The target is a Toprim domain-containing protein from unclassified Theionarchaea: MKENVLTLIESLKKEESAIILVEGQRDVVALRKLGINHDIKKISGKRVFDDLSFLKGKNVIILTDFDRNGRALFKRIRNELEVMGFSPNVYYWQQLKNATKGQIKGIEELSQFSE

The starting binder is a nanobody: DVQLVESGGGLVQAGGSLRLSCAASGFTFGDKSMYWGRQAPGKGREWVSGILPILAVNAYASSVKGRFTISRDNAKNTLYLQMNNLKPEDTALYYCVKLGDDKKDDDINGGQNLYWGQGTQVTVSS

Predicted structure:
């Protein structure tokens, strides 16, 4: 588990033009602890986006929780973006979920692998 | 049953304005992703504008940004598209679109159902 997660995190660090969409601030903190320096935007809470122009030309990566609610949210965000002509990157959510084998509920818990 | 009924289309001169309406029923309206799409003669469907509650944004295709305004009235279960400064290239059948609920499968690559209305014709003369 740890080796596969860390391999995926190193691959994510190397993505060009990436922007990461997460549920909340604890997810941001966890990804920063893992050394992810890409732009990260929070989806939940009050309106934080004026439009979607900030996603134009970006590798848009969606990272929600891995449980049933997080999967539903992932699909809703992907579908909203796809109707608008974006092609969100589903690889990291799917691979991180698989590498953790359902033992980790979400992105905030990935910080346990930072050491 | 989901029902979407568009109205307000018509013939208008270039530079003119129209307001499209979409009467919605059969679902809880106010928290759903709603869109306007269009299809010009002999072309594929394209998106025009969306109200995206998860992303908390109203979004527009670049070809209509600044001229079109999407809105909704939750008390009337109605979606609107205000179209100003219309151009001949805006001529199309305009559709109200609702994003469906999640499908029952484990594959996140599976498609999402879309519910389309019958459309209302907008014709912009030069």
């Amino acid at each position: 588990m740890k080796e596969n997660v860390l391999t995926l995190i190193e691959s994510l660090k190397k993505e060009e033009s990436a922007i990461i969409l997460v549920e909340g601030q604890r997810d941001v903190v966890a990804l920063r602890k893992l050394g992810i320096n890409h732009d990260i935007k929070k989806i939940s809470g009050k309106r934080v986006f004026d439009d979607l122009s900030f996603l134009k030309g970006k590798n848009v990566i969606i990272l929600t929780d891995f449980d049933r609610n997080g999967r539903a949210l992932f699909k809703r965000i992907r579908n909203e973006l796809e109707v608008m002509g974006f092609s969100p990157n589903v690889y990291y959510w799917q691979q991180l979920k698989n590498a953790t084998k359902g033992q980790i509920k979400g992105i905030e818990e990935l910080s346990q692998f930072s050491e | 049953d989901v029902q979407l009924v568009e109205s307000g289309g018509g013939l208008v001169q270039a530079g003119g304005s129209l307001r499209l309406s979409c009467a919605a029923s059969g679902f809880t309206f106010g928290d759903k992703s709603m869109y306007w799409g269009r299809q010009a003669p002999g072309k594929g469907r394209e998106w025009v504008s969306g109200i995206l509650p998860i992303l908390a944004v109203n979004a527009y295709a670049s070809s209509v940004k600044g001229r079109f305004t999407i809105s909704r009235d939750n008390a009337k279960n109605t979606l609107y598209l205000q179209m100003n400064n219309l151009k001949p290239e805006d001529t199309a059948l305009y559709y109200c679109v609702k994003l469906g609920d999640d499908k029952k499968d484990d594959d996140i690559n599976g498609g999402q159902n879309l519910y389309w209305g019958q459309g209302t014709q907008v014709t912009v003369s030069s």

The site centres on a target helix running roughly from Arg71 to Met84, beside a loop spanning Gly45 to Leu52. The binder's CDR1 and CDR2 converge on target Glu80, CDR2 also reaches the loop, framework Trp47 covers target Val83 and Met84, and CDR3 lies along target Arg71 to Asn79. Numbering is sequential along each chain and follows no antibody scheme. All structures and binding changes here are computed, and none is measured.

Each mutant is made from the parent, the best design so far, and replaces it only if predicted binding improves. Mutations are always in the binder.

Problem. What follows from mutating Asp105 to Met in CDR3?

Solution. Predicted binding is essentially unchanged. Asp105 forms a salt bridge with target Lys75, whereas methionine finds no lasting partner, suggesting that the bridge contributes little.

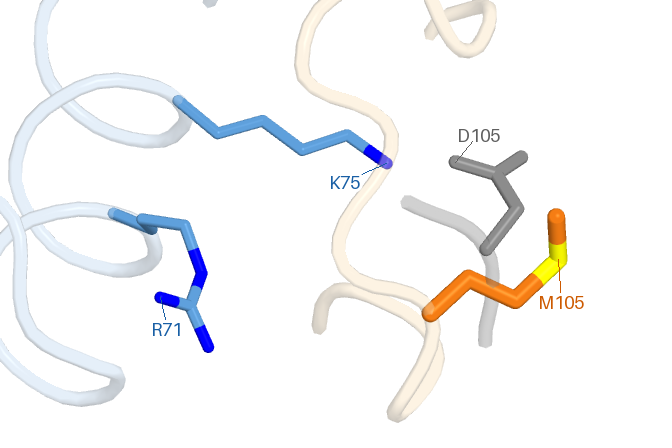
Asp105 to Met near target Arg71 and Lys75, with the old side chain gray, the new one orange and target residues blue. Each close-up shows one of several predicted models, with close polar atoms joined by dashes; some don't hold up in repeat predictions, and the text doesn't count them.

Problem. How does Gln112 to Ala, also in CDR3, fare?

Solution. Predicted binding is improved, and this mutant becomes the parent. Both side chains rest against target Asn79, and binder Tyr35 gains a hydrogen bond to the backbone of target Glu80. The smaller residue may let the binder settle better against the helix.

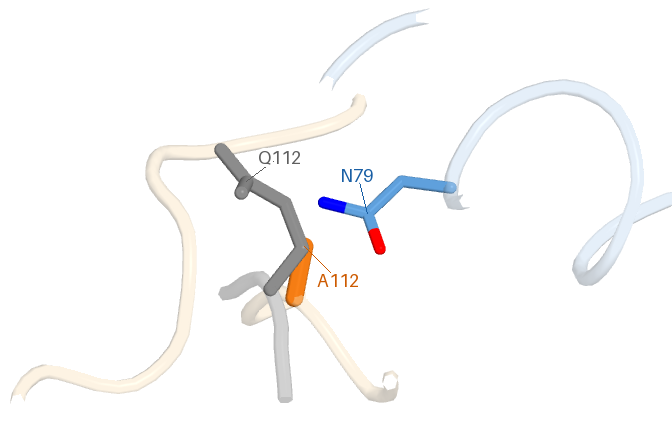
Gln112 to Ala beside target Asn79.

Problem. What if CDR3 takes both Asp101 to Phe and Asp106 to Glu?

Solution. The pair reduces predicted binding. Neither aspartate has a steady partner in this parent, while Phe101 meets target Lys75 and Arg76, and Glu106 meets target Arg71. However, binder Tyr35 loses its new hydrogen bond, and binder Asp102 loses contact with target Lys75 and a hydrogen bond to target Asn79. These losses may outweigh the added packing.

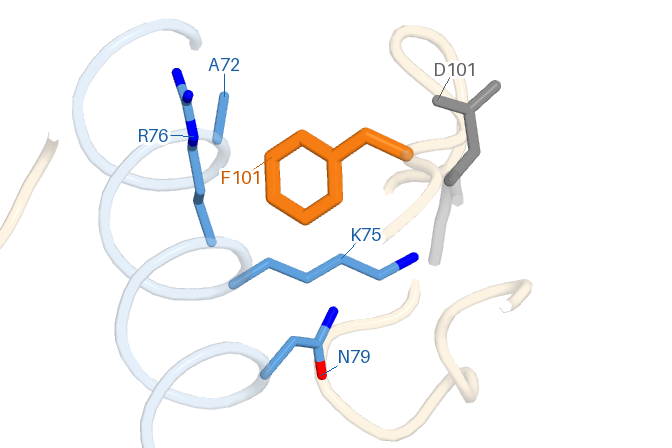
Asp101 to Phe among target Ala72, Lys75, Arg76 and Asn79.

Problem. What comes of Pro53 to Val in CDR2 with Ile108 to Pro in CDR3?

Solution. Predicted binding improves, and both mutations are carried forward. Where Pro53 only grazes the helix, Val53 makes a backbone hydrogen bond to target Glu80, plausibly using the amide hydrogen that proline lacks. Position 108 shifts from target Val90 and Gln94 to the aromatic Phe74 and Trp93, and its backbone bonds to target Arg78. Either mutation, or both, could supply the gain.

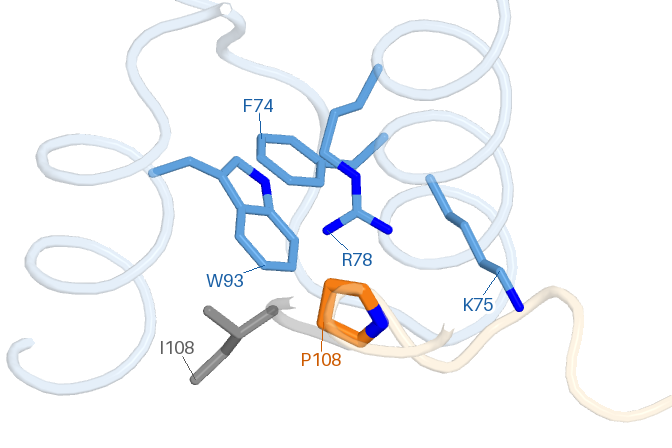
Ile108 to Pro near target Phe74, Arg78 and Trp93, with the old binder laid onto the new pose.

Problem. Does reversing a CDR3 charge, Lys103 to Asp, matter?

Solution. It leaves predicted binding about the same. Neither residue holds a contact with the target, which probably explains the indifference.

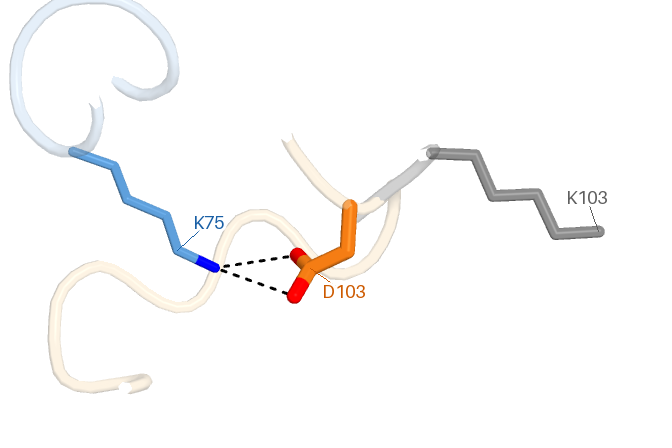
Lys103 to Asp, shown with target Lys75.

Problem. How does CDR2 respond to Leu55 to Arg plus Val57 to Met?

Solution. Predicted binding is greatly reduced. In the parent, Leu55 lies against target Leu81 and bonds through its backbone to Glu80, while Val57 touches target Asp51 and Leu52. The mutant cannot be placed reliably, so its contacts are unknown. A charge forced against a hydrophobic surface is one possible cause.

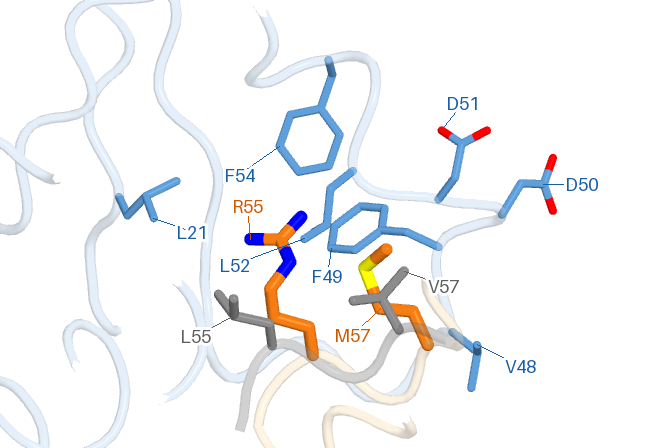
Leu55 to Arg and Val57 to Met, laid onto the parent's pose near target Phe49, Asp51 and Leu52.

Problem. What is the effect of Ala56 to Asp in CDR2 with Leu99 to Lys in CDR3?

Solution. Together they reduce predicted binding. Position 56 only brushes the target loop in either form. Leu99 contacts target Asn79 and Glu80, but lysine keeps only Asn79 and forms no salt bridge with Glu80. Binder Ile54 also loses target Ile77, so the new charges seem to cost packing without compensation.

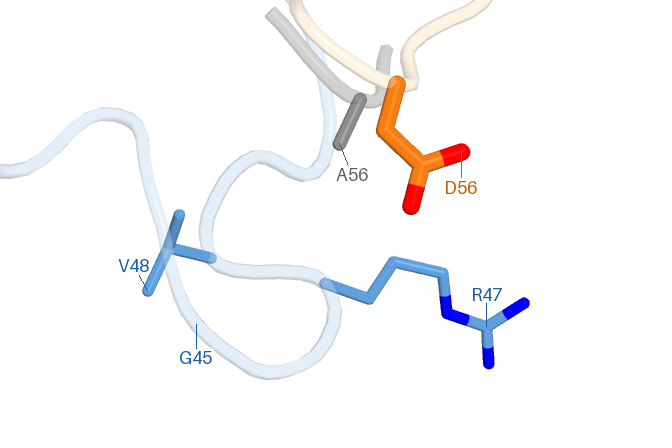
Ala56 to Asp beside target Gly45, Arg47 and Val48.

Problem. What about Val57 to Ala in CDR2 and Pro108 to Asp in CDR3?

Solution. Predicted binding is reduced. Ala57 still reaches the target loop, at Phe49 and Leu52, but Asp108 gives up proline's contacts with target Phe74, Trp93 and Arg78. A carboxylate likely suits that aromatic patch poorly, though the mutations are not tested separately.

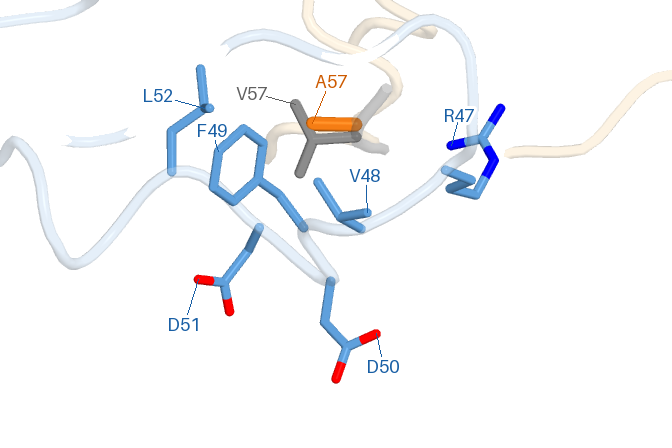
Val57 to Ala against the target loop from Arg47 to Leu52.

Problem. What happens when Leu55 to Tyr in CDR2 accompanies Asp107 to Gln in CDR3?

Solution. A large reduction in predicted binding follows, and no dependable model of the complex emerges. Asp107 only skims target Lys75, whereas Leu55 engages target Glu80 and Leu81, making position 55 the likelier cause.

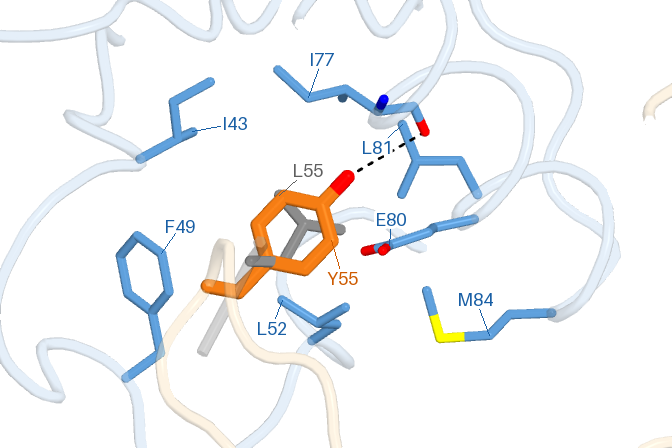
Leu55 to Tyr among target Ile43, Leu52, Glu80 and Leu81.

Problem. What does Pro108 to Ala do on its own?

Solution. Predicted binding is effectively unchanged, so proline stays. Alanine keeps the backbone bond to target Arg78 and trades target Phe74 and Trp93 for Val90 and Gln94. The salt bridge to target Arg71 passes from binder Asp106 to Asp107. The proline ring itself appears dispensable.

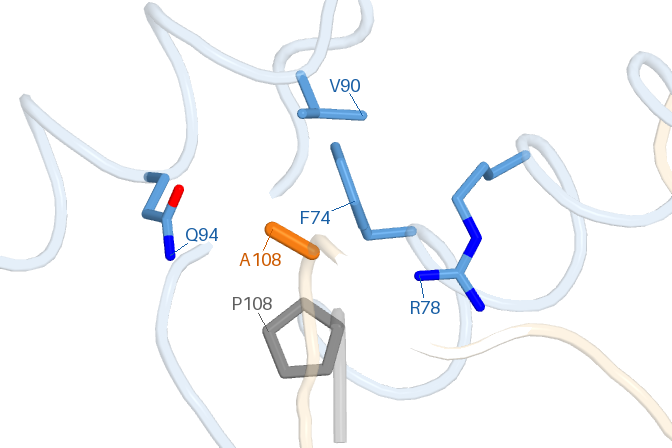
Pro108 to Ala near target Phe74, Arg78, Val90 and Gln94, with the old binder laid onto the new pose.

Problem. How does Ser33 to Thr in CDR1 compare with the parent?

Solution. Predicted binding is greatly improved, giving a new parent. Both residues touch target Glu80 and hydrogen-bond to it. Binder Trp47, Leu55 and Ala56 gain packing with target Met84, Glu80 and Gly45 respectively, while some other contacts with target Val83 and Met84 disappear. Threonine's methyl group may steady its hydroxyl, but the contacts do not explain the size of the gain.

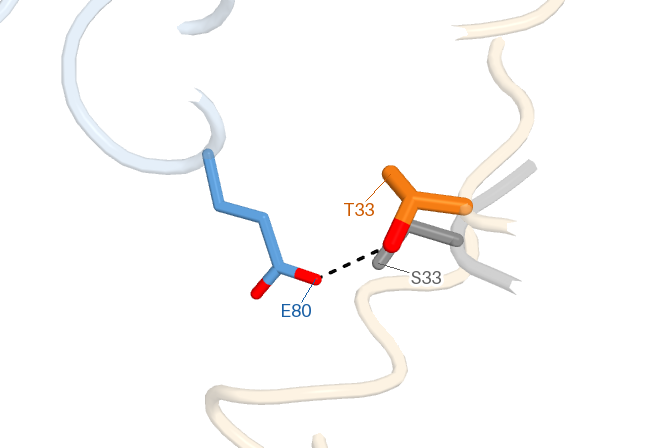
Ser33 to Thr beside target Glu80.

Problem. What results from Leu55 to Tyr alone?

Solution. It sharply reduces predicted binding. Tyrosine reaches target Ile43 and Leu52 as well as Glu80 and Leu81, but binder positions 54 and 55 both lose their backbone hydrogen bonds to Glu80. Binder Ala56 and Val57 also lose contacts with the target loop. The larger ring probably pushes CDR2 out of position.

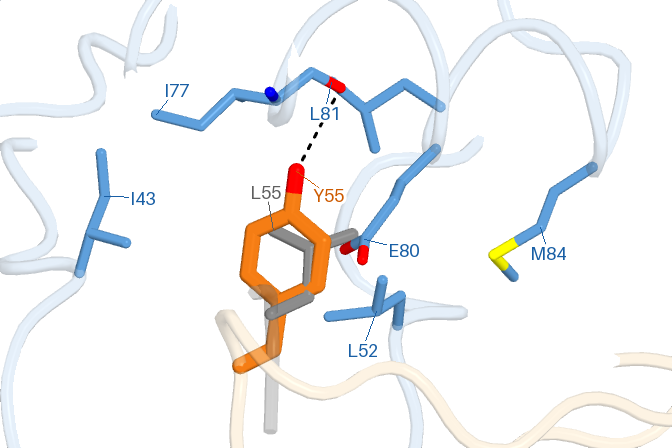
Leu55 to Tyr with target Ile43, Leu52, Ile77, Glu80, Leu81 and Met84.

Problem. What if Thr33 to Arg in CDR1 is combined with Gly111 to Gln in CDR3?

Solution. Predicted binding is much reduced. Arg33 forms a salt bridge with target Glu80 and bonds to the backbone of target Arg76, but sits near that arginine's positive charge. Binder Val53 loses its backbone bond to Glu80, while position 111 remains marginal to the interface. Crowding and repulsion at position 33 may outweigh the bridge.

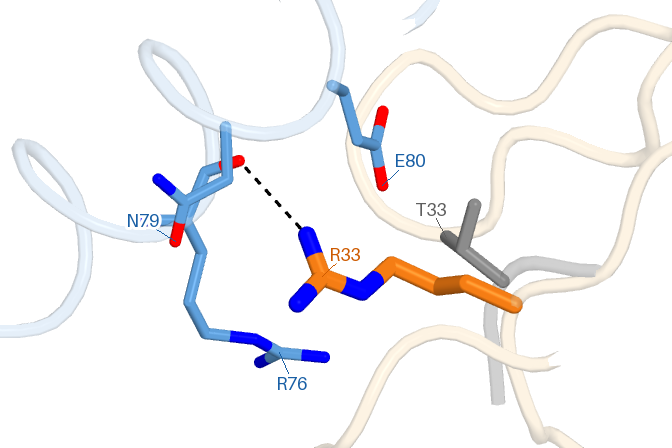
Thr33 to Arg near target Arg76, Asn79 and Glu80.

Problem. How do Asp106 to Ser and Gly110 to Asp, both in CDR3, fare?

Solution. Predicted binding stays about level. Position 106 exchanges a salt bridge with target Arg71 for contact with target Lys75, which loses its bridge to binder Asp105. Asp110 preserves glycine's backbone bond to target Arg78. These salt bridges again seem expendable.

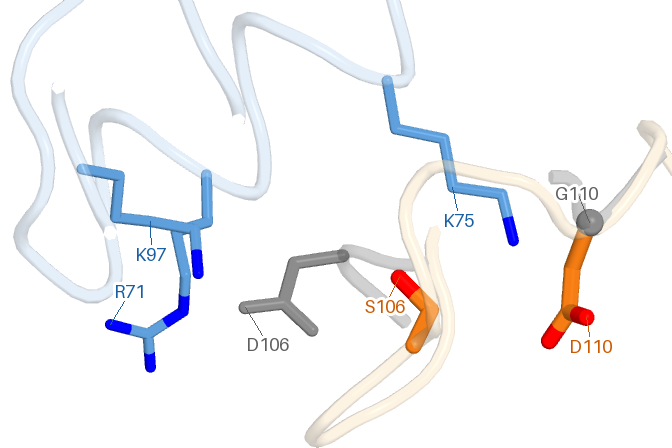
Asp106 to Ser and Gly110 to Asp with target Arg71, Lys75 and Lys97.

Problem. What is the effect of Asp105 to Ser?

Solution. Predicted binding is practically unchanged. A backbone hydrogen bond to target Lys75 replaces the salt bridge. As with methionine here, the result suggests that no charge is needed.

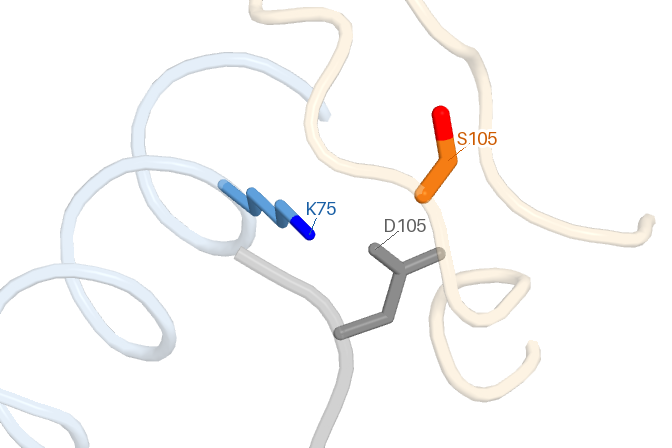
Asp105 to Ser beside target Lys75, with the old binder laid onto the new pose.

Problem. What follows from Asp31 to Glu in CDR1 with Lys104 to Leu in CDR3?

Solution. There is no appreciable change in predicted binding. Position 31 loses a faint contact with target Arg76, and position 104 goes from grazing target Arg68 to grazing Arg76. Both appear too peripheral to matter much.

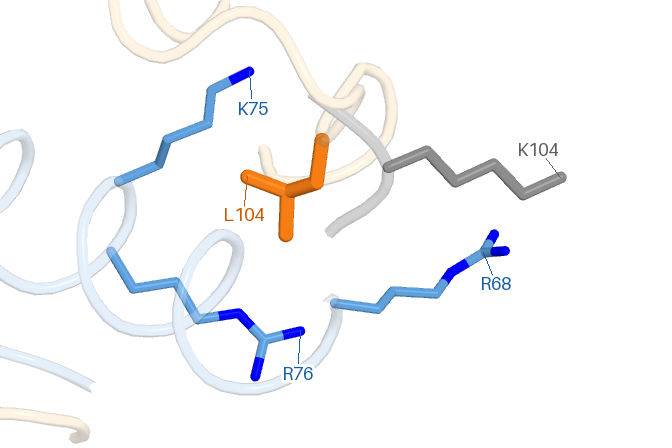
Lys104 to Leu near target Arg68, Lys75 and Arg76.

The best design overall carries Ser33 to Thr, Pro53 to Val, Ile108 to Pro and Gln112 to Ala. Its interface is modelled with confidence, and its predicted binding is greatly improved over the start.

Its sequence is: DVQLVESGGGLVQAGGSLRLSCAASGFTFGDKTMYWGRQAPGKGREWVSGILVILAVNAYASSVKGRFTISRDNAKNTLYLQMNNLKPEDTALYYCVKLGDDKKDDDPNGGANLYWGQGTQVTVSS

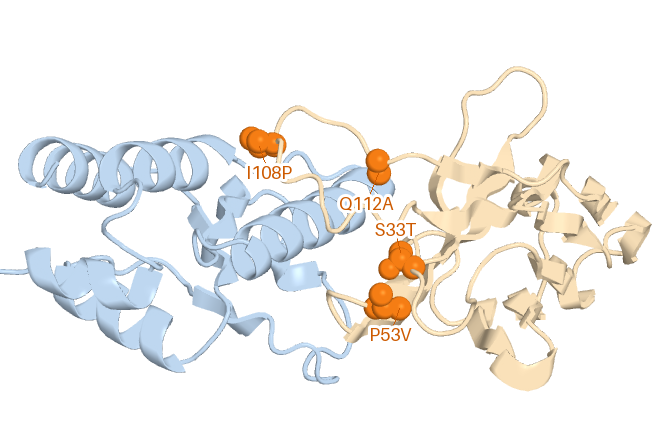
The final complex, with the target pale blue, the binder pale orange and the mutated side chains as orange spheres.

The predictions favor a binder organized around target Glu80, with hydrogen bonds from threonine at binder position 33 and from the backbone of positions 53 to 55. They favor keeping leucine at 55 against target Leu81 and nonpolar residues at 56, 57 and 99. In CDR3, they favor alanine at 112 against target Asn79, and proline or alanine at 108, with the backbone at 108 and 110 bonding to target Arg78. The charges at binder positions 103 to 106 appear largely optional.

The clearest thing to avoid is tyrosine at 55. New charges at 33, 55, 56, 99 and 108 also accompany reduced predicted binding, although each comes with a second mutation. In these models, extra contacts do not make up for disturbing the hydrogen bonds around target Glu80.